The target was a minor tail protein from an unclassified Benedictvirus, or possibly one domain of it. The binder was a nanobody, a single antibody domain that meets its target through three variable loops (CDR1, CDR2 and CDR3) and, here, part of its framework. Residues are numbered sequentially along each chain as shown.

Target sequence: MAIQFRTQEIYANDLEVGDSFLYRDQYICTIEGIEDRGDKSLLLRVVSTTFGGMDLRFDVILRNWDVATVVIAVEVK

Starting binder sequence: QVQLVESGGGLVQAEGSLRLSCLVSGDTDFWFNLGWYRQAPGKQREFVARIDGEDGELYADSVRGRFTISKDNSKKTLYLQMGSLQPEDTAVYYCRLLSEGPYWGQGTQVTVSS

Predicted structure:
Amino acid sequence: MAIQFRTQEIYANDLEVGDSFLYRDQYICTIEGIEDRGDKSLLLRVVSTTFGGMDLRFDVILRNWDVATVVIAVEVK
Amino acid sequence: QVQLVESGGGLVQAEGSLRLSCLVSGDTDFWFNLGWYRQAPGKQREFVARIDGEDGELYADSVRGRFTISKDNSKKTLYLQMGSLQPEDTAVYYCRLLSEGPYWGQGTQVTVSS
């Protein structure tokens, strides 16, 4: 069985810890925490693994209705 | 349409074990990116564990070493093996599939008595 990666656009408000998304069309970021900021925006604490294998952790702020491009691993027969 | 049905919850004594199942039904060519979440009364829903299509596992710190996520692609079923259960693990447990969109199950109650 082969694994393929697909993307799906969803609203930021539907993101959960454990989801991965494309940041700036280049980095795959995995969500480690979500904080509702109370102004219809979310603070996402994310980790991205660098080219050298080092984890970079940083914050991303999205409005609830911003579109995120999540990365989905699917099995293809 | 895709449906998720959790089962396997119940009452268990502290230090006990329980295995949750989440059956994914519906017509899809995907198997899934699947996760477990839980919500205790008066608390926010929190992440428990996730497994992706490359069998990459991610756990919340509070359950790492005690819980194991797994799946059986042929049965379209996600599992959560919970060991060394403590009263603070008491919650409704939900499975979630992220595929063409987010799908949630109805939840199964886990109650850990002291």

The structures and the outcomes below are all a prediction model's reading of the interface; none was measured at the bench. Whether any of these designs binds in reality is unknown.

In the starting model, the nanobody lay against target strands containing Ile10, Gly18 and the stretch from Val70 to Val76, and against the neighbouring loop from Leu15 to Val17. Binder Leu98, in CDR3, sat on a greasy patch formed by target Ile10, Val70 and Ile72. In CDR1, binder Asn33 also lay against Ile72, while binder Trp31 covered target Glu75. Polar contacts surrounded this patch. The side chain of binder Arg50, in CDR2, hydrogen-bonded to the backbone of target Gly18. Binder Arg96, in CDR3, paired its charge with target Asp19, rested on Glu16 and hydrogen-bonded to the backbone of Asp14. Binder Pro102 lay against Asp14 as well. From the framework, binder Arg45 formed a salt bridge with target Glu16, Tyr37 and Trp104 leaned on the same residue, and Phe47 covered Val17 and Gly18. Tyr37 also hydrogen-bonded to the backbone of Val17.

This design was the first template. Each variant was built on the best design up to that point and compared with it.

## Variant 1: D29G + L58I + E100L

Introducing D29G + L58I + E100L into the binder was predicted to lower its affinity for the target. In the template, binder Asp29 (CDR1) had no lasting contact, Leu58 (CDR2) lightly touched target Gly18 and Thr30, and Glu100 (CDR3) grazed target Gln8. The model found no reliable placement for the variant, so the new side chains had no contacts that could be read. Since none of the original residues was a main anchor, the contacts do not explain the loss. The template was kept.

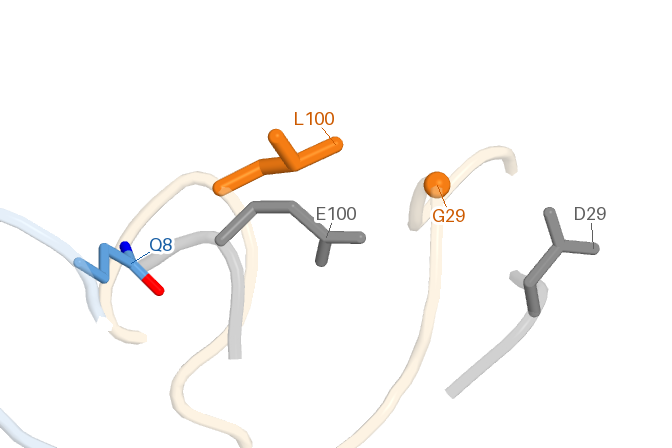
Close-up of E100L and D29G, with the old side chains in gray, the new ones in orange and target Gln8 in blue. Here and below, any dashes link polar atoms that lie close in one sampled model; only those that persist from model to model count as bonds in the text.

## Variant 2: D29G + F30I + L98S

Against the template, the D29G + F30I + L98S variant was predicted to lose on affinity. Binder Asp29 and Phe30, both in CDR1, had made no steady contact, whereas Leu98 had covered target Ile10, Val70 and Ile72. Again no dependable pose emerged. Serine is smaller and more polar than leucine, so it probably suited that greasy patch poorly, although the substitutions were not tested apart. The template stayed in place.

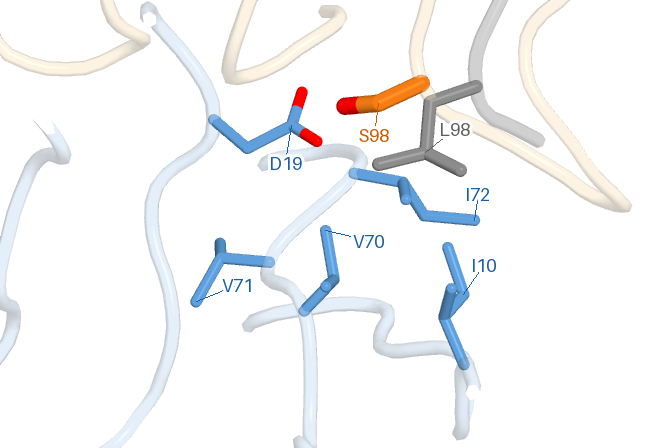
Close-up of L98S beside target Ile10, Asp19, Val70, Val71 and Ile72.

## Variant 3: N33D + L98G

The complex between the target and the N33D + L98G variant was predicted to be bound much less tightly than the template's. Binder Asn33 had lain against target Ile72, and Leu98 had spanned Ile10, Val70 and Ile72. The variant could not be placed with confidence. Glycine has no side chain with which to fill the space left by leucine, which may have contributed to the large drop. The share due to the new negative charge at position 33 could not be separated. The template did not change.

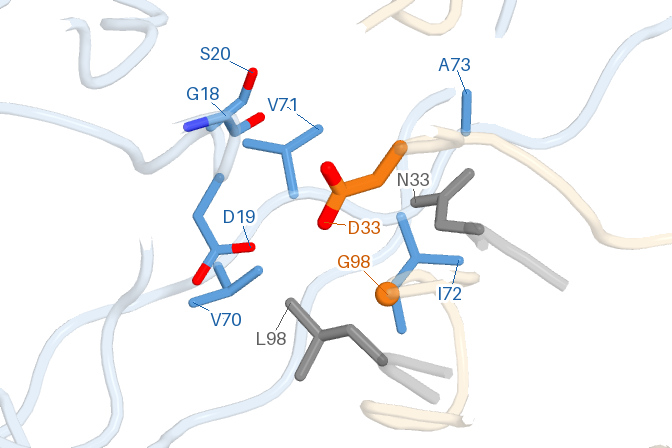
Close-up of N33D and L98G near target Gly18, Asp19, Ser20, Val70, Val71, Ile72 and Ala73.

## Variant 4: F30L + R50M + L58E

With the binder edited by F30L + R50M + L58E, it was predicted to bind the target far less strongly. Binder Phe30 had no steady partner and Leu58 only brushed target Gly18 and Thr30, but the side chain of Arg50 had both hydrogen-bonded to the backbone of Gly18 and lain against that residue. No trustworthy arrangement was found for the variant. Methionine cannot replace arginine's hydrogen bond, a likely part of the loss, though L58E also placed a charge nearby. The template was retained.

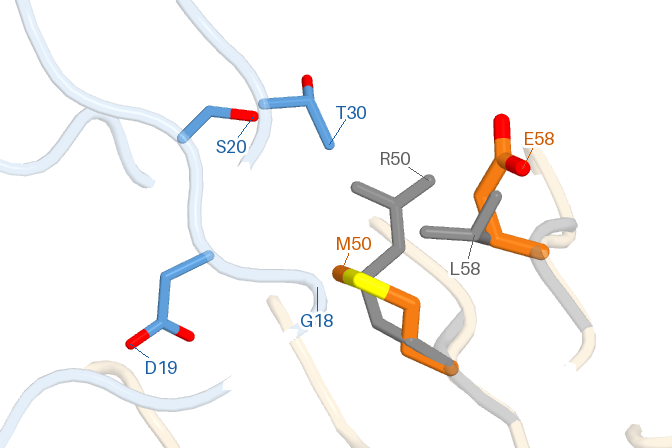
Close-up of R50M and L58E, with the variant laid onto the earlier design's pose and target Gly18, Asp19, Ser20 and Thr30 drawn.

## Variant 5: R96T + S99A

Under R96T + S99A, binding to the target was predicted to be about the same. In the template, binder Arg96 had paired with target Asp19, rested on Glu16 and hydrogen-bonded to the backbone of Asp14, while Ser99 had lightly touched Gln8 and Ile72. In the variant, Thr96 had no lasting contact and Ala99 only grazed target Asp59, because the nanobody adopted a different pose. The tie therefore probably reflects another way of docking and does not show that Arg96 was dispensable in the original one. With no gain, the template was not replaced.

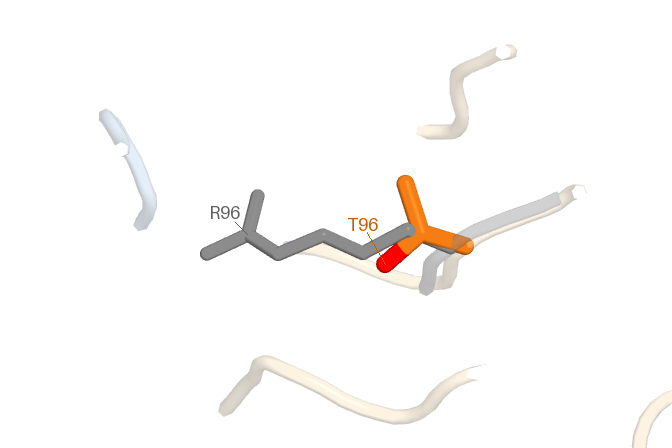
Close-up of R96T, with the old binder laid onto the new pose and no target residue close enough to be drawn.

## Variant 6: N33G + P102M

Introducing N33G + P102M into the binder was predicted to lower its affinity for the target. Binder Asn33 had lain against target Ile72, and Pro102, near the end of CDR3, against Asp14. Neither replacement could be assigned contacts, as the predicted pose was unreliable. Glycine left nothing at position 33 to reach across to Ile72, which plausibly hurt, but the effect of P102M was not isolated. The earlier design remained the template.

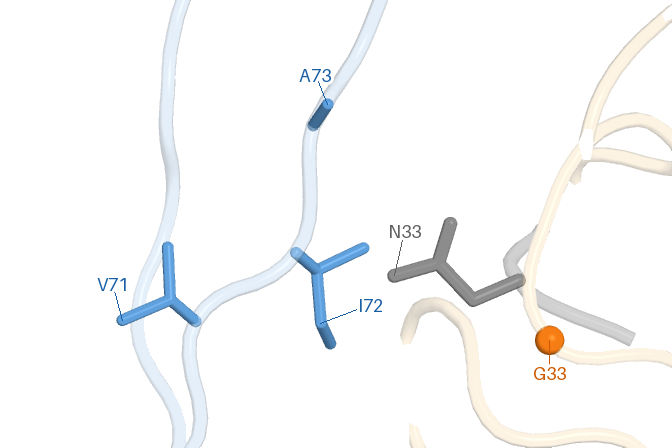
Close-up of N33G near target Val71, Ile72 and Ala73.

## Variant 7: R50L + E100R

Against the template, the R50L + E100R variant was predicted to lose on affinity. Binder Arg50 had held the backbone of target Gly18 through its side chain, while Glu100 had only skimmed Gln8. The model gave no firm placement for the new pair. Leucine, like methionine at this position, cannot form the hydrogen bond that arginine made, so its loss is a reasonable suspect. The charge reversal at position 100 might also have mattered. The template was unchanged.

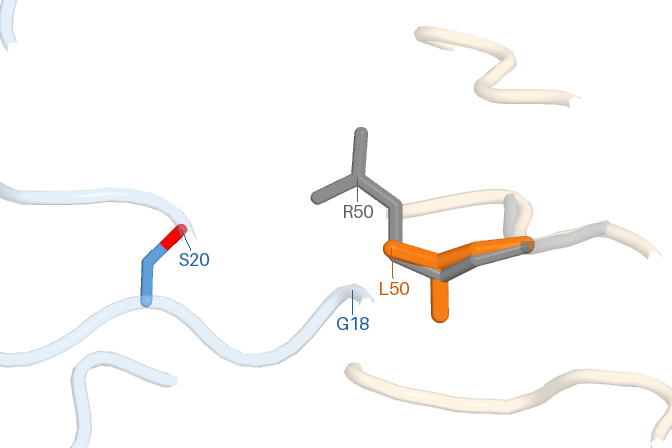
Close-up of R50L, with the variant laid onto the earlier design's pose and target Gly18 and Ser20 drawn.

## Variant 8: N33G + L98S

The complex between the target and the N33G + L98S variant was predicted to be bound much less tightly than the template's. Both original residues had met target Ile72, and Leu98 had also covered Ile10 and Val70. No convincing pose was returned. Together the substitutions removed one side chain and made another small and polar, which probably weakened the cover over the greasy patch. Their separate costs are unknown. The template was kept.

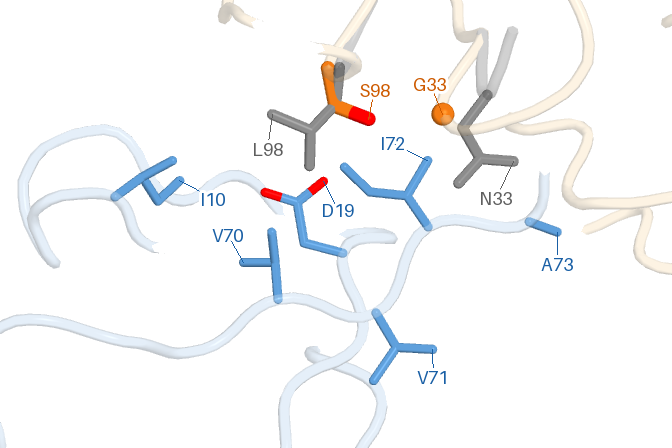
Close-up of L98S and N33G, with the variant laid onto the earlier design's pose and target Ile10, Asp19, Val70, Val71, Ile72 and Ala73 drawn.

## Variant 9: F30L + R96Y

With the binder edited by F30L + R96Y, it was predicted to bind the target less strongly. Binder Phe30 had no steady contact to lose. Arg96 had a salt bridge with target Asp19, a hydrogen bond to the backbone of Asp14 and contact with Glu16. The variant's position was too uncertain to show what Tyr96 did. Tyrosine carries no positive charge to offer this acidic part of the target, a likely but unisolated reason for the loss. The template stood.

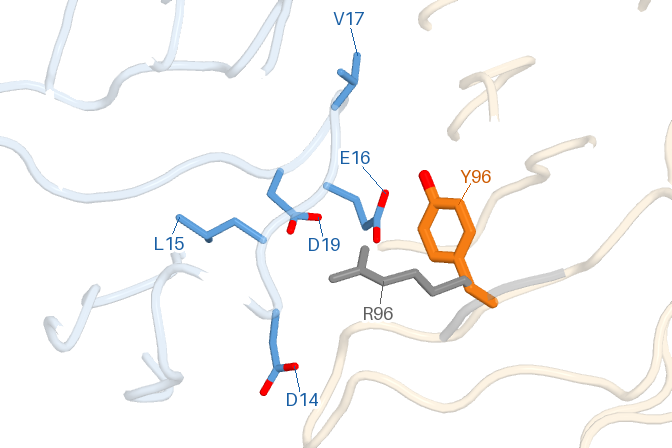
Close-up of R96Y, with the variant laid onto the earlier design's pose and target Asp14, Leu15, Glu16, Val17 and Asp19 drawn.

## Variant 10: E54L + S99M + G101T

Under E54L + S99M + G101T, binding to the target was predicted to be better. Binder Glu54, in CDR2, had only grazed target Ala73; Leu54 lay firmly against Ile3 and Val74. In CDR3, Met99 kept light contact with Gln8 and Ile72 and added a touch on Ile10, which Thr101 also brushed. Replacing a charged side chain with a greasy one beside Ile3 and Val74 probably helped, though the CDR3 substitutions may have contributed. This variant, with all its substitutions, became the new template.

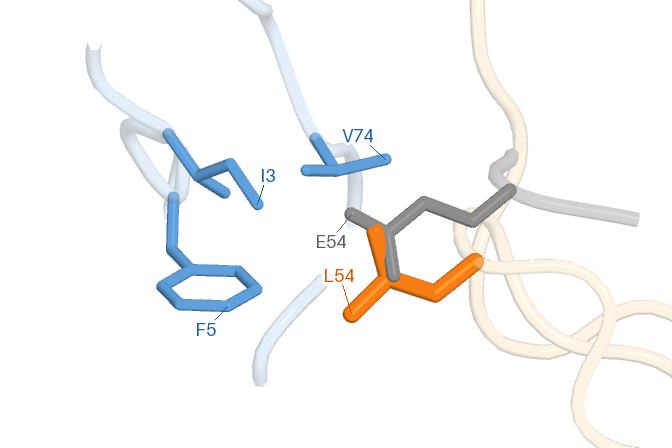
Close-up of E54L near target Ile3, Phe5 and Val74.

## Variant 11: F32I + E100N

Introducing F32I + E100N into the binder was predicted to lower its affinity for the target. Binder Phe32, in CDR1, had lain against target Ile72; Ile32 met Ala73 instead. Asn100 kept the light touches on Gln8 and Ile10 that Glu100 had made. Exchanging contact with a large greasy residue for contact with a small one may account for the loss, but E100N was not tested separately here. The template from Variant 10 was retained.

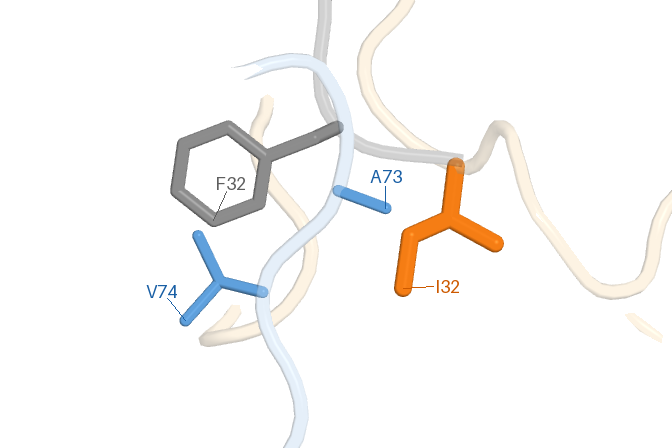
Close-up of F32I, with the old binder laid onto the new pose and target Ala73 and Val74 drawn.

## Variant 12: D52M + P102V

Against the template, the D52M + P102V variant was predicted to lose on affinity. Binder Asp52, in CDR2, had no steady contact, whereas Met52 lay against target Val71, Ile72 and Ala73. Binder Asn33 also gained a hydrogen bond with Asp19. On the other side, Val102 merely brushed Asp14, where Pro102 had rested firmly. That weaker contact may have contributed, but the contacts as a whole do not explain why the gains failed to pay. The template was not changed.

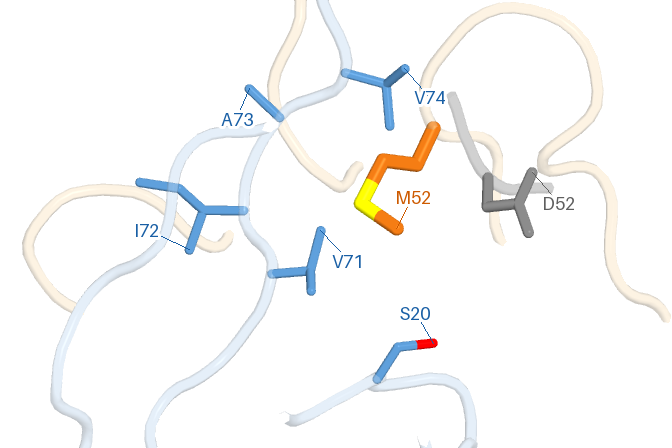
Close-up of D52M near target Ser20, Val71, Ile72, Ala73 and Val74.

## Variant 13: L98I + E100N

The complex between the target and the L98I + E100N variant was predicted to be bound more tightly than the template's. Binder Leu98 had covered target Ile10 and Val70; Ile98 covered Ile10 and Ile72. Asn100 preserved the faint contacts of Glu100 with Gln8 and Ile10, and binder Trp31 settled against Glu75. Isoleucine kept the site greasy, which fits the result, but the gain cannot be assigned to either substitution. Both were carried forward in the new template.

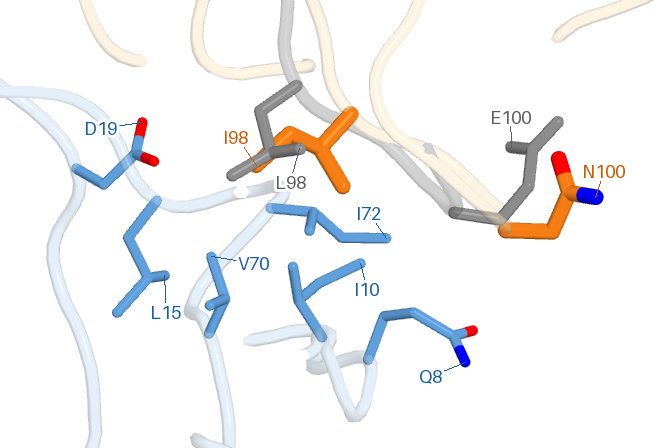
Close-up of L98I and E100N near target Gln8, Ile10, Leu15, Asp19, Val70 and Ile72.

## Variant 14: W31L + N33Q

With the binder edited by W31L + N33Q, it was predicted to bind the target less strongly. In the template, binder Trp31 had joined target Val74 backbone to backbone and covered Glu75; Leu31 had no steady contact. Asn33 had used its side chain to hydrogen-bond to the backbone of Val71 and its own backbone to bond with that of Ile72. Gln33 still lay on Ile72 but hydrogen-bonded to Asp19 instead, and binder Phe32 moved onto Arg6. Loss of the broad aromatic side chain probably mattered, alongside the altered hydrogen bonding. The template was kept.

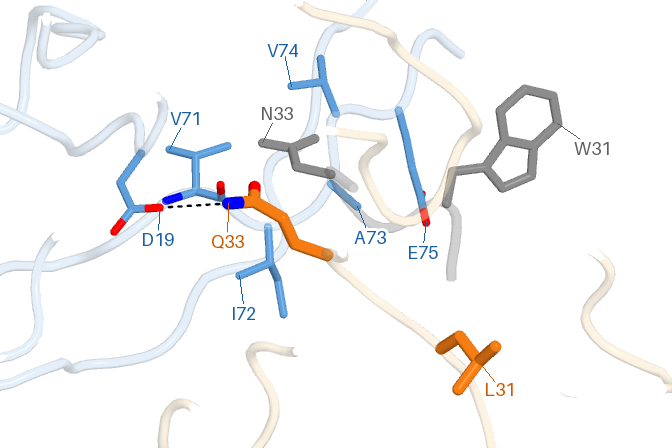
Close-up of N33Q and W31L near target Asp19, Val71, Ile72, Ala73, Val74 and Glu75.

## Variant 15: R50K + L54I + P102I

Under R50K + L54I + P102I, binding to the target was predicted to be far worse. Binder Lys50 retained hydrogen bonds to the backbone of target Gly18 and to Ser20. Leu54 had covered Ile3, Val74, Glu75 and Val76, whereas Ile54 met Ile28, Val71 and Val74. Ile102 kept Asp14 and added Ile10. Elsewhere, Asp55 gained a hydrogen bond with Thr30 and Ile98 reached Gln8, but Trp31 left Glu75. The shifted contacts at positions 54 and 31 may have contributed; they do not clearly explain so large a loss. The template remained.

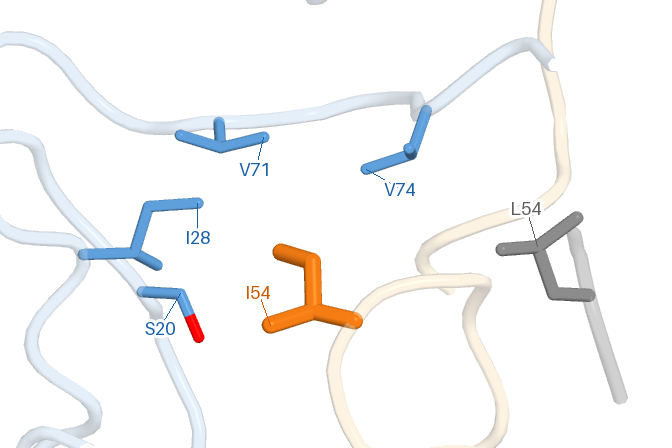
Close-up of L54I, with the old binder laid onto the new pose and target Ser20, Ile28, Val71 and Val74 drawn.

## Variant 16: F32L + G53Q

Introducing F32L + G53Q into the binder was predicted to lower its affinity for the target greatly. Binder Leu32 lay against target Val71, Ile72 and Ala73, slightly more broadly than Phe32 had. Gln53, in CDR2, only grazed Ala73 and Val74. The damage appeared elsewhere: Trp31 lost Glu75, Asn33 lost its packing on Ile72, and Leu54 lost Ile3. The added bulk at position 53 may have disturbed these neighbours, though the pair was not separated. The template was left as it was.

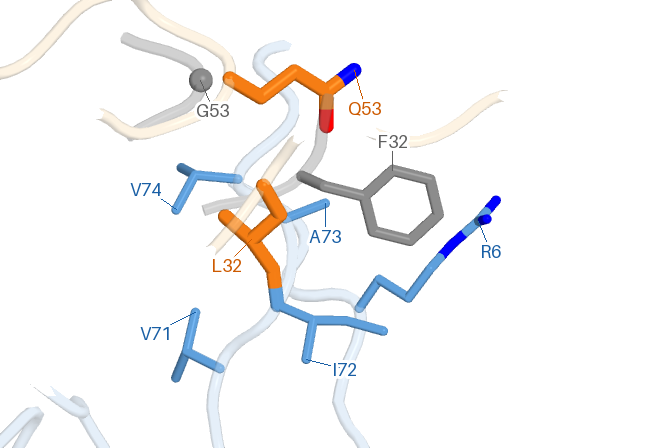
Close-up of F32L and G53Q near target Arg6, Val71, Ile72, Ala73 and Val74.

## Variant 17: F32L + D55G

Against the template, the F32L + D55G variant was predicted to win on affinity. Binder Phe32 had lain against target Ile72 and Ala73; Leu32 kept only Ile72. Neither Asp55 nor Gly55, in CDR2, had a steady contact. Leucine remained greasy enough for Ile72, but the listed contacts do not explain the improvement. Because F32L had also appeared in Variant 16 with a very different outcome, it cannot be credited alone. Both substitutions entered the new template.

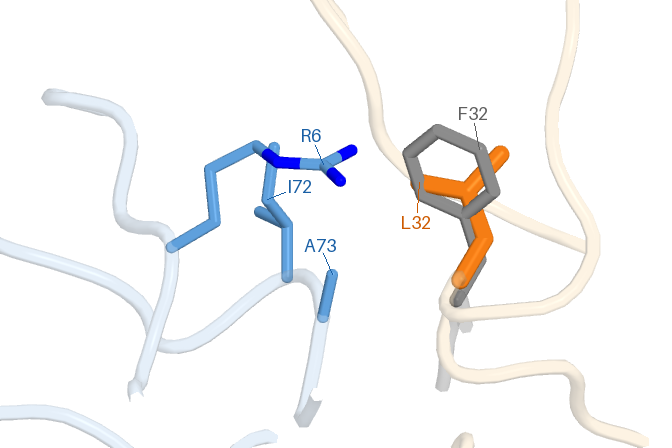
Close-up of F32L near target Arg6, Ile72 and Ala73.

## Variant 18: F30N + N33Q

The complex between the target and the F30N + N33Q variant was predicted to be bound much less tightly than the template's. Position 30 had no lasting contact before or after. Gln33 still lay on target Ile72 but lost both of Asn33's hydrogen bonds, to the backbones of Val71 and Ile72. Binder Trp31 lost its backbone bond with Val74, while Pro102 gained contact with Ile10. The longer glutamine probably fitted this hydrogen-bonding site less well than asparagine. The template was retained.

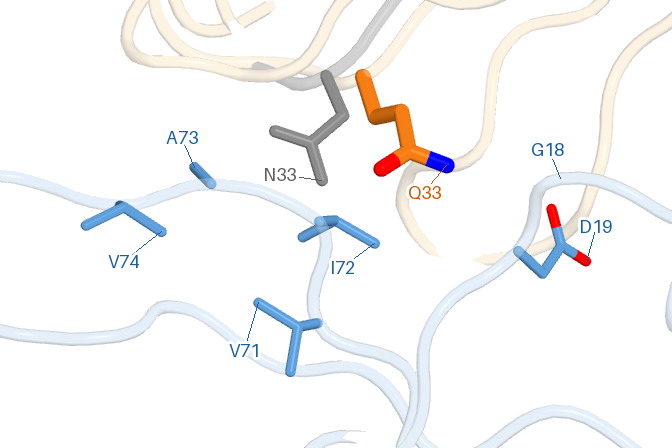
Close-up of N33Q near target Gly18, Asp19, Val71, Ile72, Ala73 and Val74.

## Variant 19: W31L + N33Q

With the binder edited by W31L + N33Q, now on the later template, it was predicted to bind the target far less strongly. Binder Trp31 had covered target Val74 and Glu75 and bonded to Val74 backbone to backbone; Leu31 lay on Arg6 instead. Gln33 kept Ile72 but lost the hydrogen bonds to Val71 and Ile72. The loss of those polar links probably contributed, together with the smaller side chain at position 31. The template was unchanged.

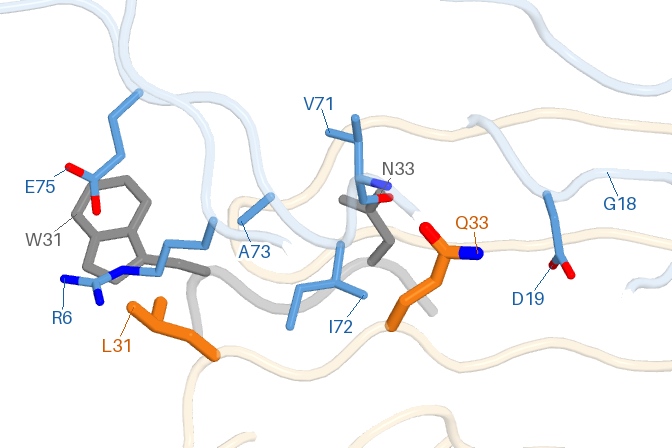
Close-up of W31L and N33Q near target Arg6, Gly18, Asp19, Val71, Ile72, Ala73 and Glu75.

## The final design

The overall best was the design from Variant 17, predicted to bind far more strongly than the starting nanobody. It combined the substitutions of Variants 10, 13 and 17.

Final binder sequence: QVQLVESGGGLVQAEGSLRLSCLVSGDTDFWLNLGWYRQAPGKQREFVARIDGLGGELYADSVRGRFTISKDNSKKTLYLQMGSLQPEDTAVYYCRLIMNTPYWGQGTQVTVSS

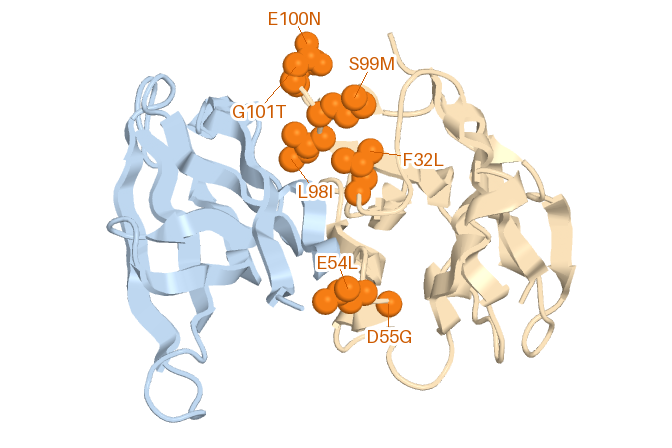
The whole final complex, with the target in pale blue, the binder in pale orange and the side chains that differ from the start as orange spheres.

## What this target favored in a binder

The predictions favored a greasy centre with polar anchors around it. At binder position 98, leucine or isoleucine suited target Ile10 and its neighbours Val70 and Ile72; serine and glycine appeared only in losing combinations. Leucine at position 54 suited Ile3 and Val74, whereas isoleucine there came with a large loss, in company with other changes. Position 32 accepted leucine over Ile72, but the outcome depended on its partner, and a bulky residue at position 53 is best avoided.

Asparagine was favored at position 33, where it could hydrogen-bond to the backbone of Val71. Aspartate, glycine and glutamine all accompanied losses. Tryptophan was favored at position 31 against Val74 and Glu75, though leucine was tried only alongside N33Q. Arginine at position 50 reached the backbone of Gly18 and, in the final model, Ser20. Methionine and leucine cannot replace those hydrogen bonds; lysine retained them, so the loss seen with it remains unassigned.

Near the acidic residues Asp14, Glu16 and Asp19, a positive side chain was favored at position 96. The threonine variant matched its template only in another pose. Proline at position 102 was the safest choice against Asp14, since every replacement came in a losing combination. Binder Tyr37, Arg45, Phe47 and Trp104 framed the same side of the interface but were never varied, so their importance is inferred from contacts alone. The final model also paired binder Asp29 with target Arg6, a reason to keep that negative charge. Extra contact was no guarantee: Met52 gained greasy neighbours in a variant that still lost.